Substitutions in a minibinder against an HTH hxlR-type domain-containing protein

The target was an HTH hxlR-type domain-containing protein from Bacteroidota.

Target sequence: MNFEEFKNCGLRRSLDVLSGKWKPLILQNLFEEDRVRFVELWRNMPRVSKKVLAEQLKQLEEDFIIERIEVYNFPSEVYYKLTENGRKLGPVLSELHLWGNGLSKKMD

Starting minibinder sequence: SLEAEKALVKNMYKMLKETQKVYAAFDAANKAGDEKLAAATLKTLEGLINGLGAAIEYIVEPSDSEELGQKAQDIDIKLEKVIKKTLAIIN

This is the structural model for those sequences.
Amino acid sequence: MNFEEFKNCGLRRSLDVLSGKWKPLILQNLFEEDRVRFVELWRNMPRVSKKVLAEQLKQLEEDFIIERIEVYNFPSEVYYKLTENGRKLGPVLSELHLWGNGLSKKMD
Amino acid sequence: SLEAEKALVKNMYKMLKETQKVYAAFDAANKAGDEKLAAATLKTLEGLINGLGAAIEYIVEPSDSEELGQKAQDIDIKLEKVIKKTLAIIN
Repeated sequence: MNFEEFKNCGLRRSLDVLSGKWKPLILQNLFEEDRVRFVELWRNMPRVSKKVLAEQLKQLEEDFIIERIEVYNFPSEVYYKLTENGRKLGPVLSELHLWGNGLSKKMD
Repeated sequence: SLEAEKALVKNMYKMLKETQKVYAAFDAANKAGDEKLAAATLKTLEGLINGLGAAIEYIVEPSDSEELGQKAQDIDIKLEKVIKKTLAIIN
């Protein structure tokens, strides 16, 4: 596989989308809560700076994993939710979780 | 700019204080059965809540200042309490 073939590889694209220290935790919050405001996410993630959280949310939005919704009534709000593509990541992340847990187990 | 954002956050504290004051007036009018005053104060309250909410959103995510973001988050926590109490009365 040359460099150009690797760049277009589906596995490479998947790893690029998930590249970001806080993206798994952002996605976990969105799987647990149907919609979340930025300020609520940031409260749930006290170790991440606001700038880093905003950057990783923007990356997930640019990759069509999450969307930003504005509601213009009372009370008005801006929130994030998973796209249909983002919801399809659920089984993928579950399998990655199980595989990763297996790495920490002792073999007899 | 940072100076414009600092001025906005200063105004957000004033807006929070006004929102809390108008909530108290709404609550008192509602308890007194003064339907005309309760409706008028509710309309003012809804505008203040939405205006302050918009100001919070303008600072908390886009600003480069962690300090101003933290202040906006603190204001949001207090605003959420007013929203919850208001919805409990009107729903």

All structures and effects on binding were computed, not measured.

The first candidate changed E to K at position 46, in the binder's second helix. Predicted affinity increased, and this became the template, the design on which further substitutions were made. Both side chains lay against the target's F74, so the contacts did not explain the gain. Lysine's positive charge may have suited the aromatic ring better than glutamate's negative one.

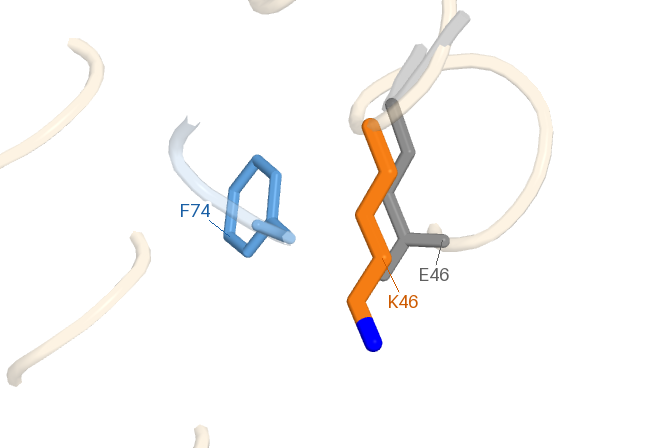
E to K at position 46, with the old side chain in gray, the new one in orange and the target's F74 in blue. Here and below, any dashes link polar atoms that lie close in one sampled model; a bond that most other predictions lack is treated as absent in the text.

Replacing E with Q at position 61, in the same helix, was expected to reduce affinity, and the template kept E61. Glutamate had rested against the target's F38 and Y80, hydrogen bonded to Y80 and made a backbone hydrogen bond to target K50. Glutamine retained only the F38 contact and the Y80 bond. Hydrogen bonds from binder N50 to target S76 and from binder E66 to the backbone of target K51 also disappeared. Because the two side chains are similar in size, the negative charge probably mattered.

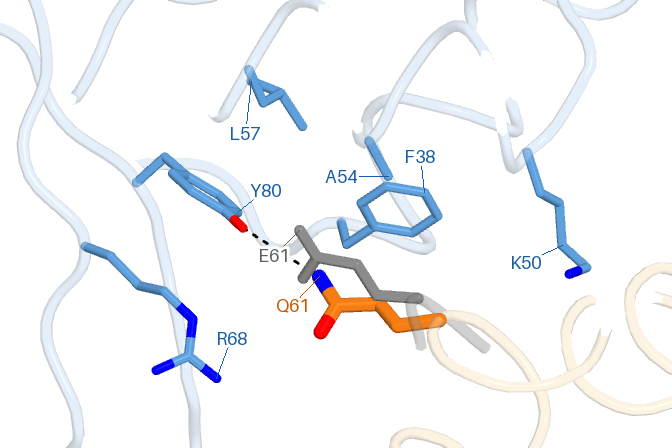
E to Q at position 61, with target residues including F38, K50, R68 and Y80.

With V to Q at position 60, predicted affinity decreased sharply, and the candidate was dropped. Valine had nestled against the target's F38, V39 and W42 while its backbone bonded to target K50. The glutamine version could not be placed reliably on the target. A polar amide was probably a poor match for this hydrophobic patch, where it would shed water without finding good hydrogen bond partners.

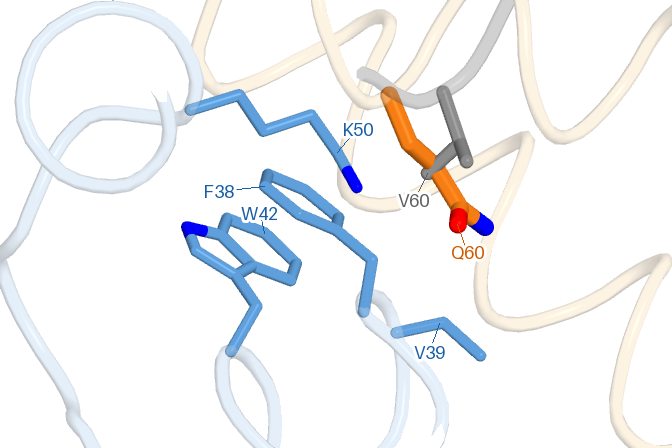
V to Q at position 60, with the target's F38, V39, W42 and K50.

The next candidate combined E to L at position 57, E to D at position 61 and Q to D at position 73. It was expected to reduce affinity greatly and was set aside. In the template, E57 formed a salt bridge with target R37, E61 engaged target F38 and Y80, and Q73, in the third helix, touched target V39, W42 and R43. No dependable binding arrangement emerged, and the loss could not be assigned to any one substitution.

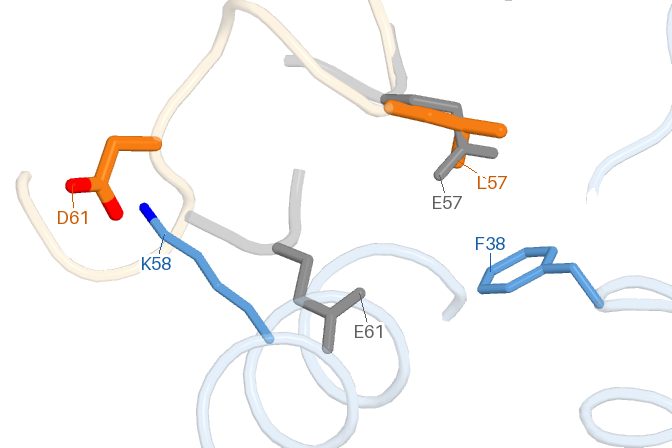
E to D at position 61 and E to L at position 57, with the old binder overlaid on the new pose and the target's F38 and K58 drawn.

Changing Q to H at position 70, in the third helix, left predicted affinity about the same, so Q70 stayed. Histidine settled against the target's W42, which glutamine had only grazed. Meanwhile binder E61 gained a salt bridge to target R68 and lost its backbone bond to target K50. Closer contact with the tryptophan brought no evident net benefit.

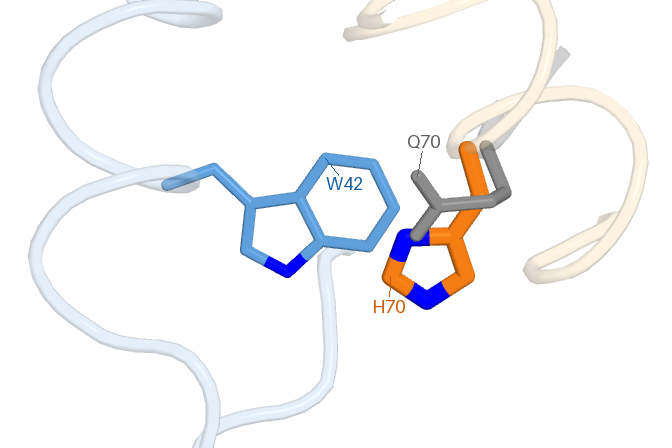
Q to H at position 70, with the target's W42.

V to M at position 60 was expected to leave affinity essentially unchanged and was not adopted. Methionine preserved valine's contacts with the target's F38, V39 and W42 and the backbone bond to K50. Binder I59 gained a backbone bond to that lysine, while binder E61 exchanged its own for a salt bridge with target R68. Set beside the glutamine result, this suggested that hydrophobic character mattered more here than exact shape.

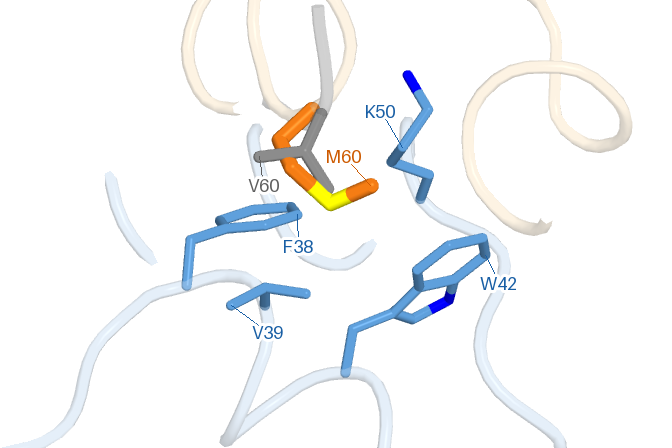
V to M at position 60, with the target's F38, V39, W42 and K50.

In the first helix, A to D at position 24 made little difference to predicted affinity, and alanine was retained. Neither residue had a lasting contact with the target, so the added charge presumably had little to act on.

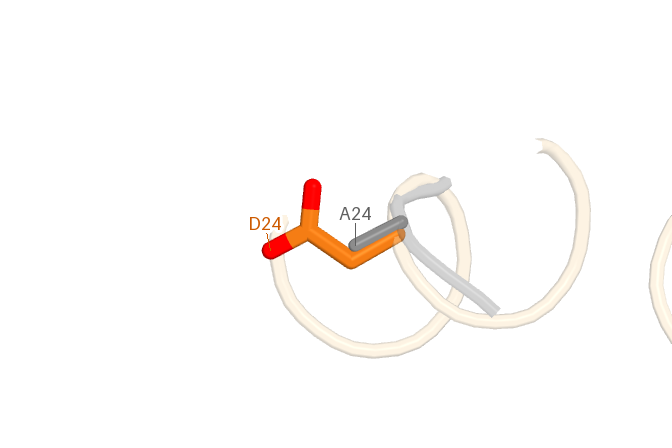
A to D at position 24, with no target residue near enough to be drawn.

When E was changed to K at position 61, predicted affinity decreased, and the template stood. Lysine kept the backbone bond to target K50 but gave up the contacts with target F38 and Y80. Elsewhere, the binder's N50, V60 and S63 lost interactions with the target's S76, W42 and K50, respectively, although binder I56 picked up target V39. A positive side chain plausibly fitted poorly near target R68, which formed a salt bridge with binder E61 in some of the models.

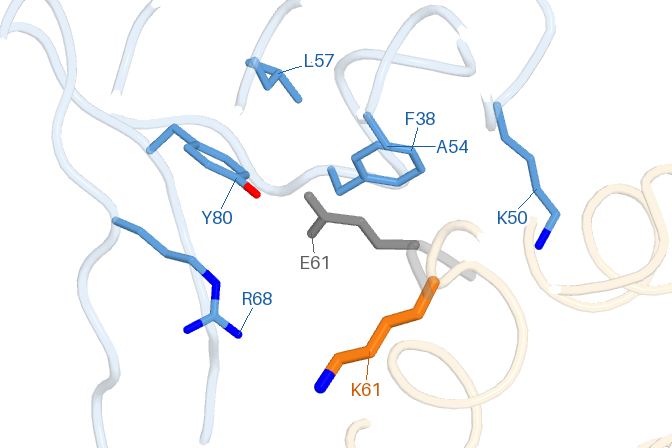
E to K at position 61, with target residues including F38, K50, R68 and Y80.

A candidate with E to W at position 61 showed a large decrease in predicted affinity and was discarded. Tryptophan lay against the target's F38 and A54 but lacked glutamate's bonds to Y80 and K50. Binder V60 also parted from target W42, and binder E66 from the backbone of target K51. The bulky ring may have disturbed its neighbors' fit as well as removing the charge.

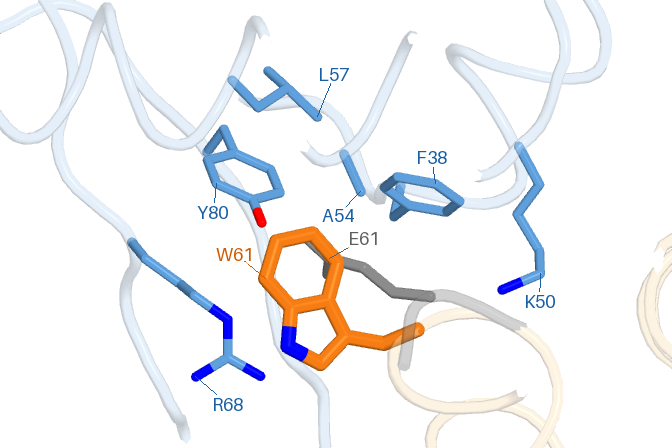
E to W at position 61, with target residues including F38, K50, A54 and Y80.

Q to S at position 73 was expected to enhance affinity, and it joined K46 in the template. Glutamine had leaned on the target's V39, W42 and R43, whereas serine hydrogen bonded to R43 through both its backbone and its side chain. The small polar residue may have let the arginine approach the helix closely. This apparently outweighed the loss of the links from binder V60, E61 and E66 to target W42, K50 and K51, respectively.

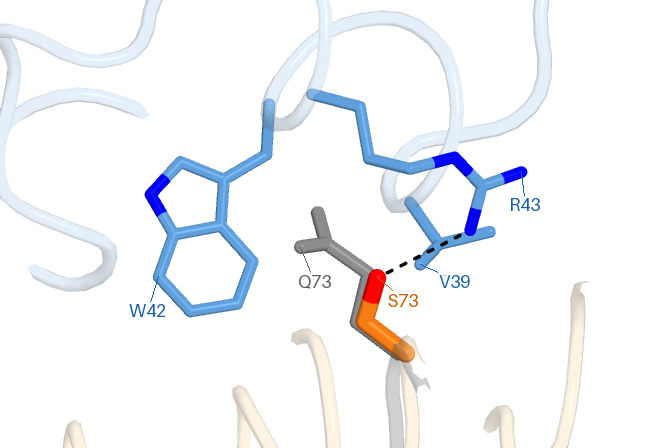
Q to S at position 73, with the target's V39, W42 and R43.

I to D at position 56, E to L at position 66 and I to Y at position 77 were then tried together. Predicted affinity decreased steeply, and none was kept. I56 had only brushed target R37, E66 had lain along target S49 and K50 and bonded to the latter's backbone, and I77 had touched target R43. The new complex was too uncertain for its contacts to be interpreted, and any of the substitutions could have contributed.

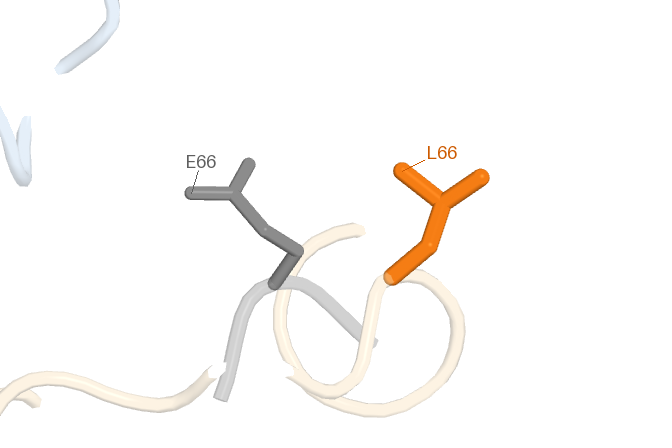
E to L at position 66, with the old binder overlaid on the new pose and no target residue near enough to be drawn.

After E to Q at position 80, in the third helix, predicted affinity held roughly steady, and the template was unchanged. Glutamate had formed a salt bridge with target R37 but also sat near the negative target E40. Glutamine simply rested against R37, and binder V60 regained target W42. Removing an attraction and a repulsion together may have evened out.

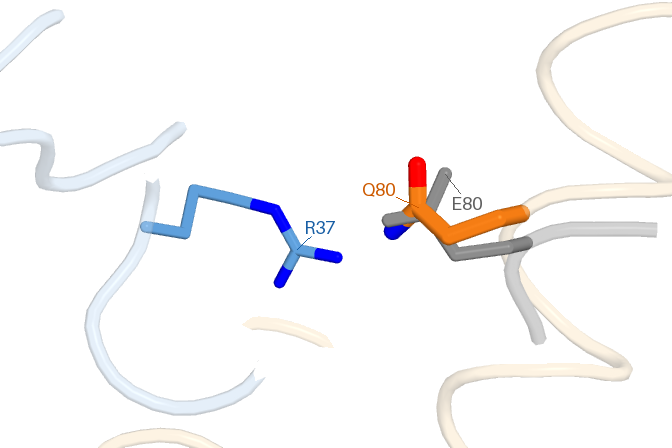
E to Q at position 80, with the target's R37.

K to E at position 71 had no appreciable effect on predicted affinity and was not carried forward. Although the third helix carried much of the interface, neither residue at this position engaged the target consistently, which probably explained why a charge reversal was tolerated.

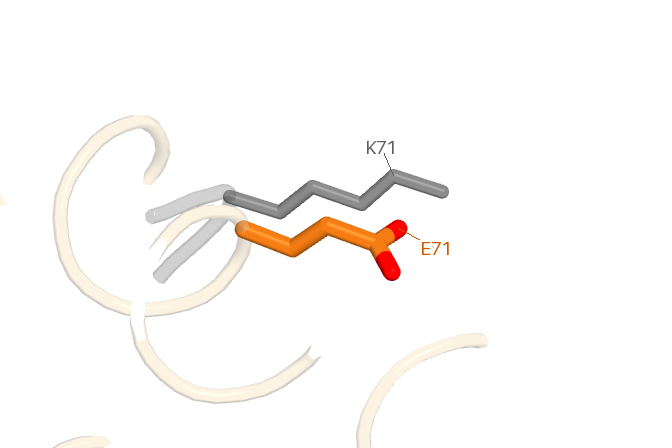
K to E at position 71, with no target residue near enough to be drawn.

With V to I at position 60, predicted affinity was much as before, and the template kept valine. Both residues sat against the target's F38 and V39 and made a backbone bond to K50. Isoleucine's extra carbon found no new partner, and the patch again seemed to accept a different hydrophobic side chain.

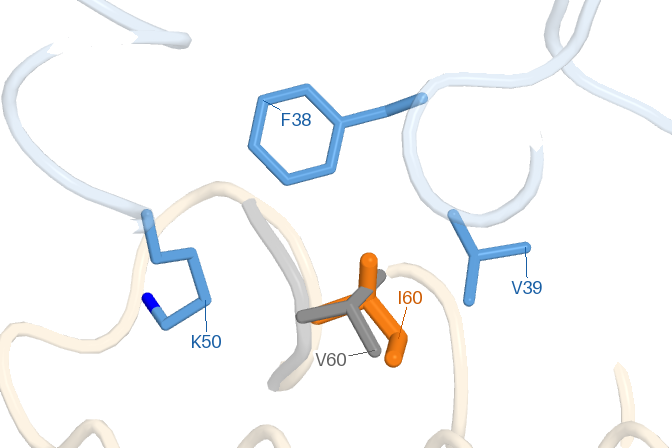
V to I at position 60, with the target's F38, V39 and K50.

Another candidate brought together E to Y at position 57, P to L at position 62 and E to Q at position 80. Predicted affinity increased, and all three entered the template. Position 57 traded its salt bridge with target R37 for a hydrogen bond to target R68 and contact with target V78, a pairing suited to tyrosine's hydroxyl and ring. Binder Q80 rested against target R37 in place of a salt bridge. Binder I59 gained a backbone bond to target K50, and binder V60 recovered target W42. Position 62 had no steady contact before or after, though removing proline may have relaxed the end of the second helix. Since Q80 alone had been neutral, the gain probably involved Y57, L62 or the combination, but neither was tested separately.

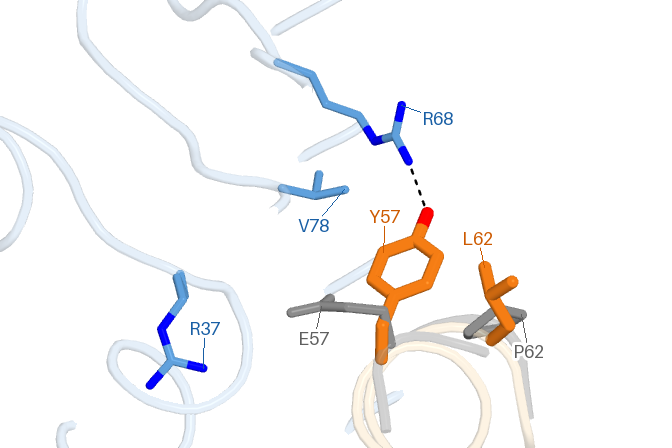
E to Y at position 57 and P to L at position 62, with the target's R37, R68 and V78.

The combination of I to W at position 49, N to G at position 50 and E to T at position 61 was expected to reduce affinity greatly, and it was rejected. In the second helix, I49 had touched target F74, and N50 had bonded to the backbone of target N73 and S76. Neither replacement held on to this target loop. Threonine stayed against target F38 but lost the bond to Y80. Binder I59 and V60 lost their backbone bonds to target K50, and V60 left target W42, although binder E66 gained a salt bridge to K50. Both ends of the interface thus seemed to loosen, but each substitution's share was unknown.

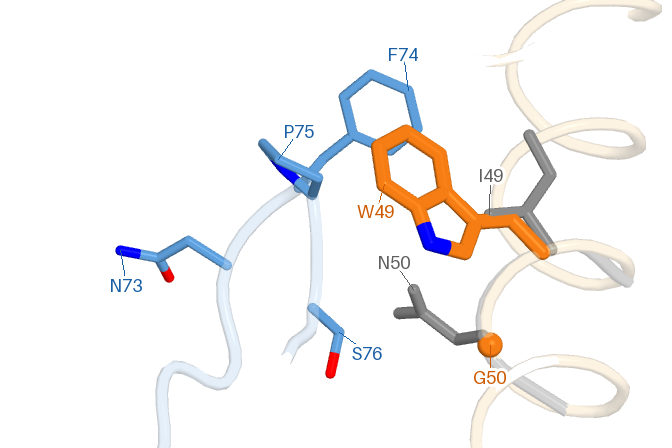
N to G at position 50 and I to W at position 49, with the target's N73, F74, P75 and S76.

Exchanging E for Q at position 66 left predicted affinity roughly level, so E66 remained. Glutamine made the same contacts with target S49 and K50, including the bond to the lysine's backbone. These interactions apparently did not need a negative charge.

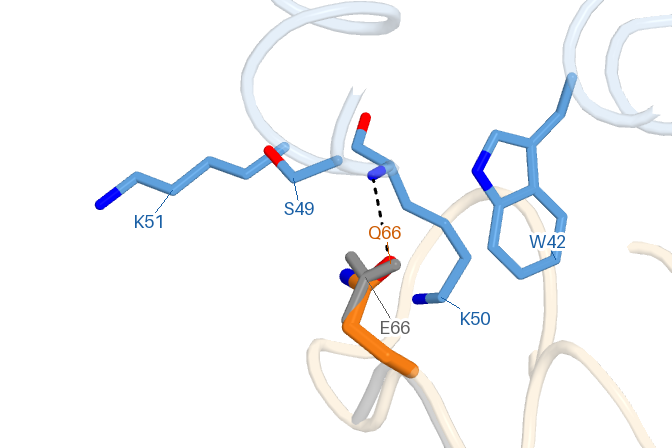
E to Q at position 66, with the target's W42, S49, K50 and K51.

For a candidate carrying V to M at position 60, S to N at position 73 and D to E at position 76, predicted affinity decreased, and the template was retained. Methionine touched target F38, W42 and K50 but lost V39 and the backbone bond to K50. Asparagine reached target W42 and kept a side-chain bond to R43, but not serine's backbone bond. Glutamate preserved the salt bridges to target R37 and R43 and added contact with V39. Binder I77 and Q80 separated from target R43 and R37, respectively. Three larger side chains may have crowded this region together, although methionine alone had been tolerated in an earlier template.

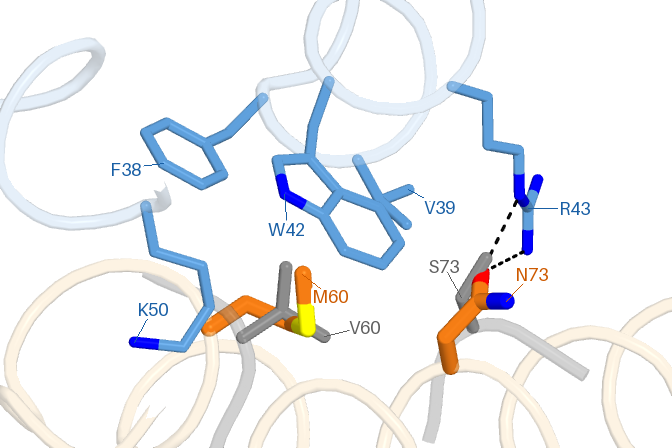
V to M at position 60 and S to N at position 73, with the target's F38, V39, W42, R43 and K50.

The best design overall carried the new residues K46, Y57, L62, S73 and Q80. Its predicted affinity was far higher than that of the starting minibinder, and its interface was modelled with confidence.

Final minibinder sequence: SLEAEKALVKNMYKMLKETQKVYAAFDAANKAGDEKLAAATLKTLKGLINGLGAAIYYIVELSDSEELGQKASDIDIKLQKVIKKTLAIIN

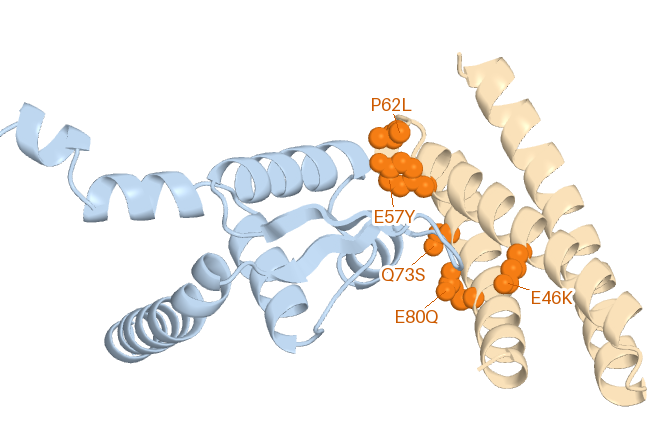
The whole final complex, with the target in pale blue, the binder in pale orange and the side chains that differ from the start as orange spheres.

The predictions favored a binder that met this target with its second and third helices. The clearest preferences were for a hydrophobic residue at position 60 (V, I or M) against target F38, V39 and W42, and for glutamate at 61 beside target F38 and Y80. Lysine was favored over glutamate at 46, next to target F74, and a small hydrogen-bonding serine over glutamine at 73, next to target R43. Binder Y57, facing target R68 and V78, was favored in combination with L62 and Q80. Positions 66 and 80 accepted either E or Q. Binder I49 and N50 on the target's N73 to S76 loop, and binder D76 between target R37 and R43, appeared worth keeping, though none was changed alone. The predictions argued against a polar amide at 60, against neutral, positive or bulky replacements at 61, and against enlarging 60, 73 and 76 together.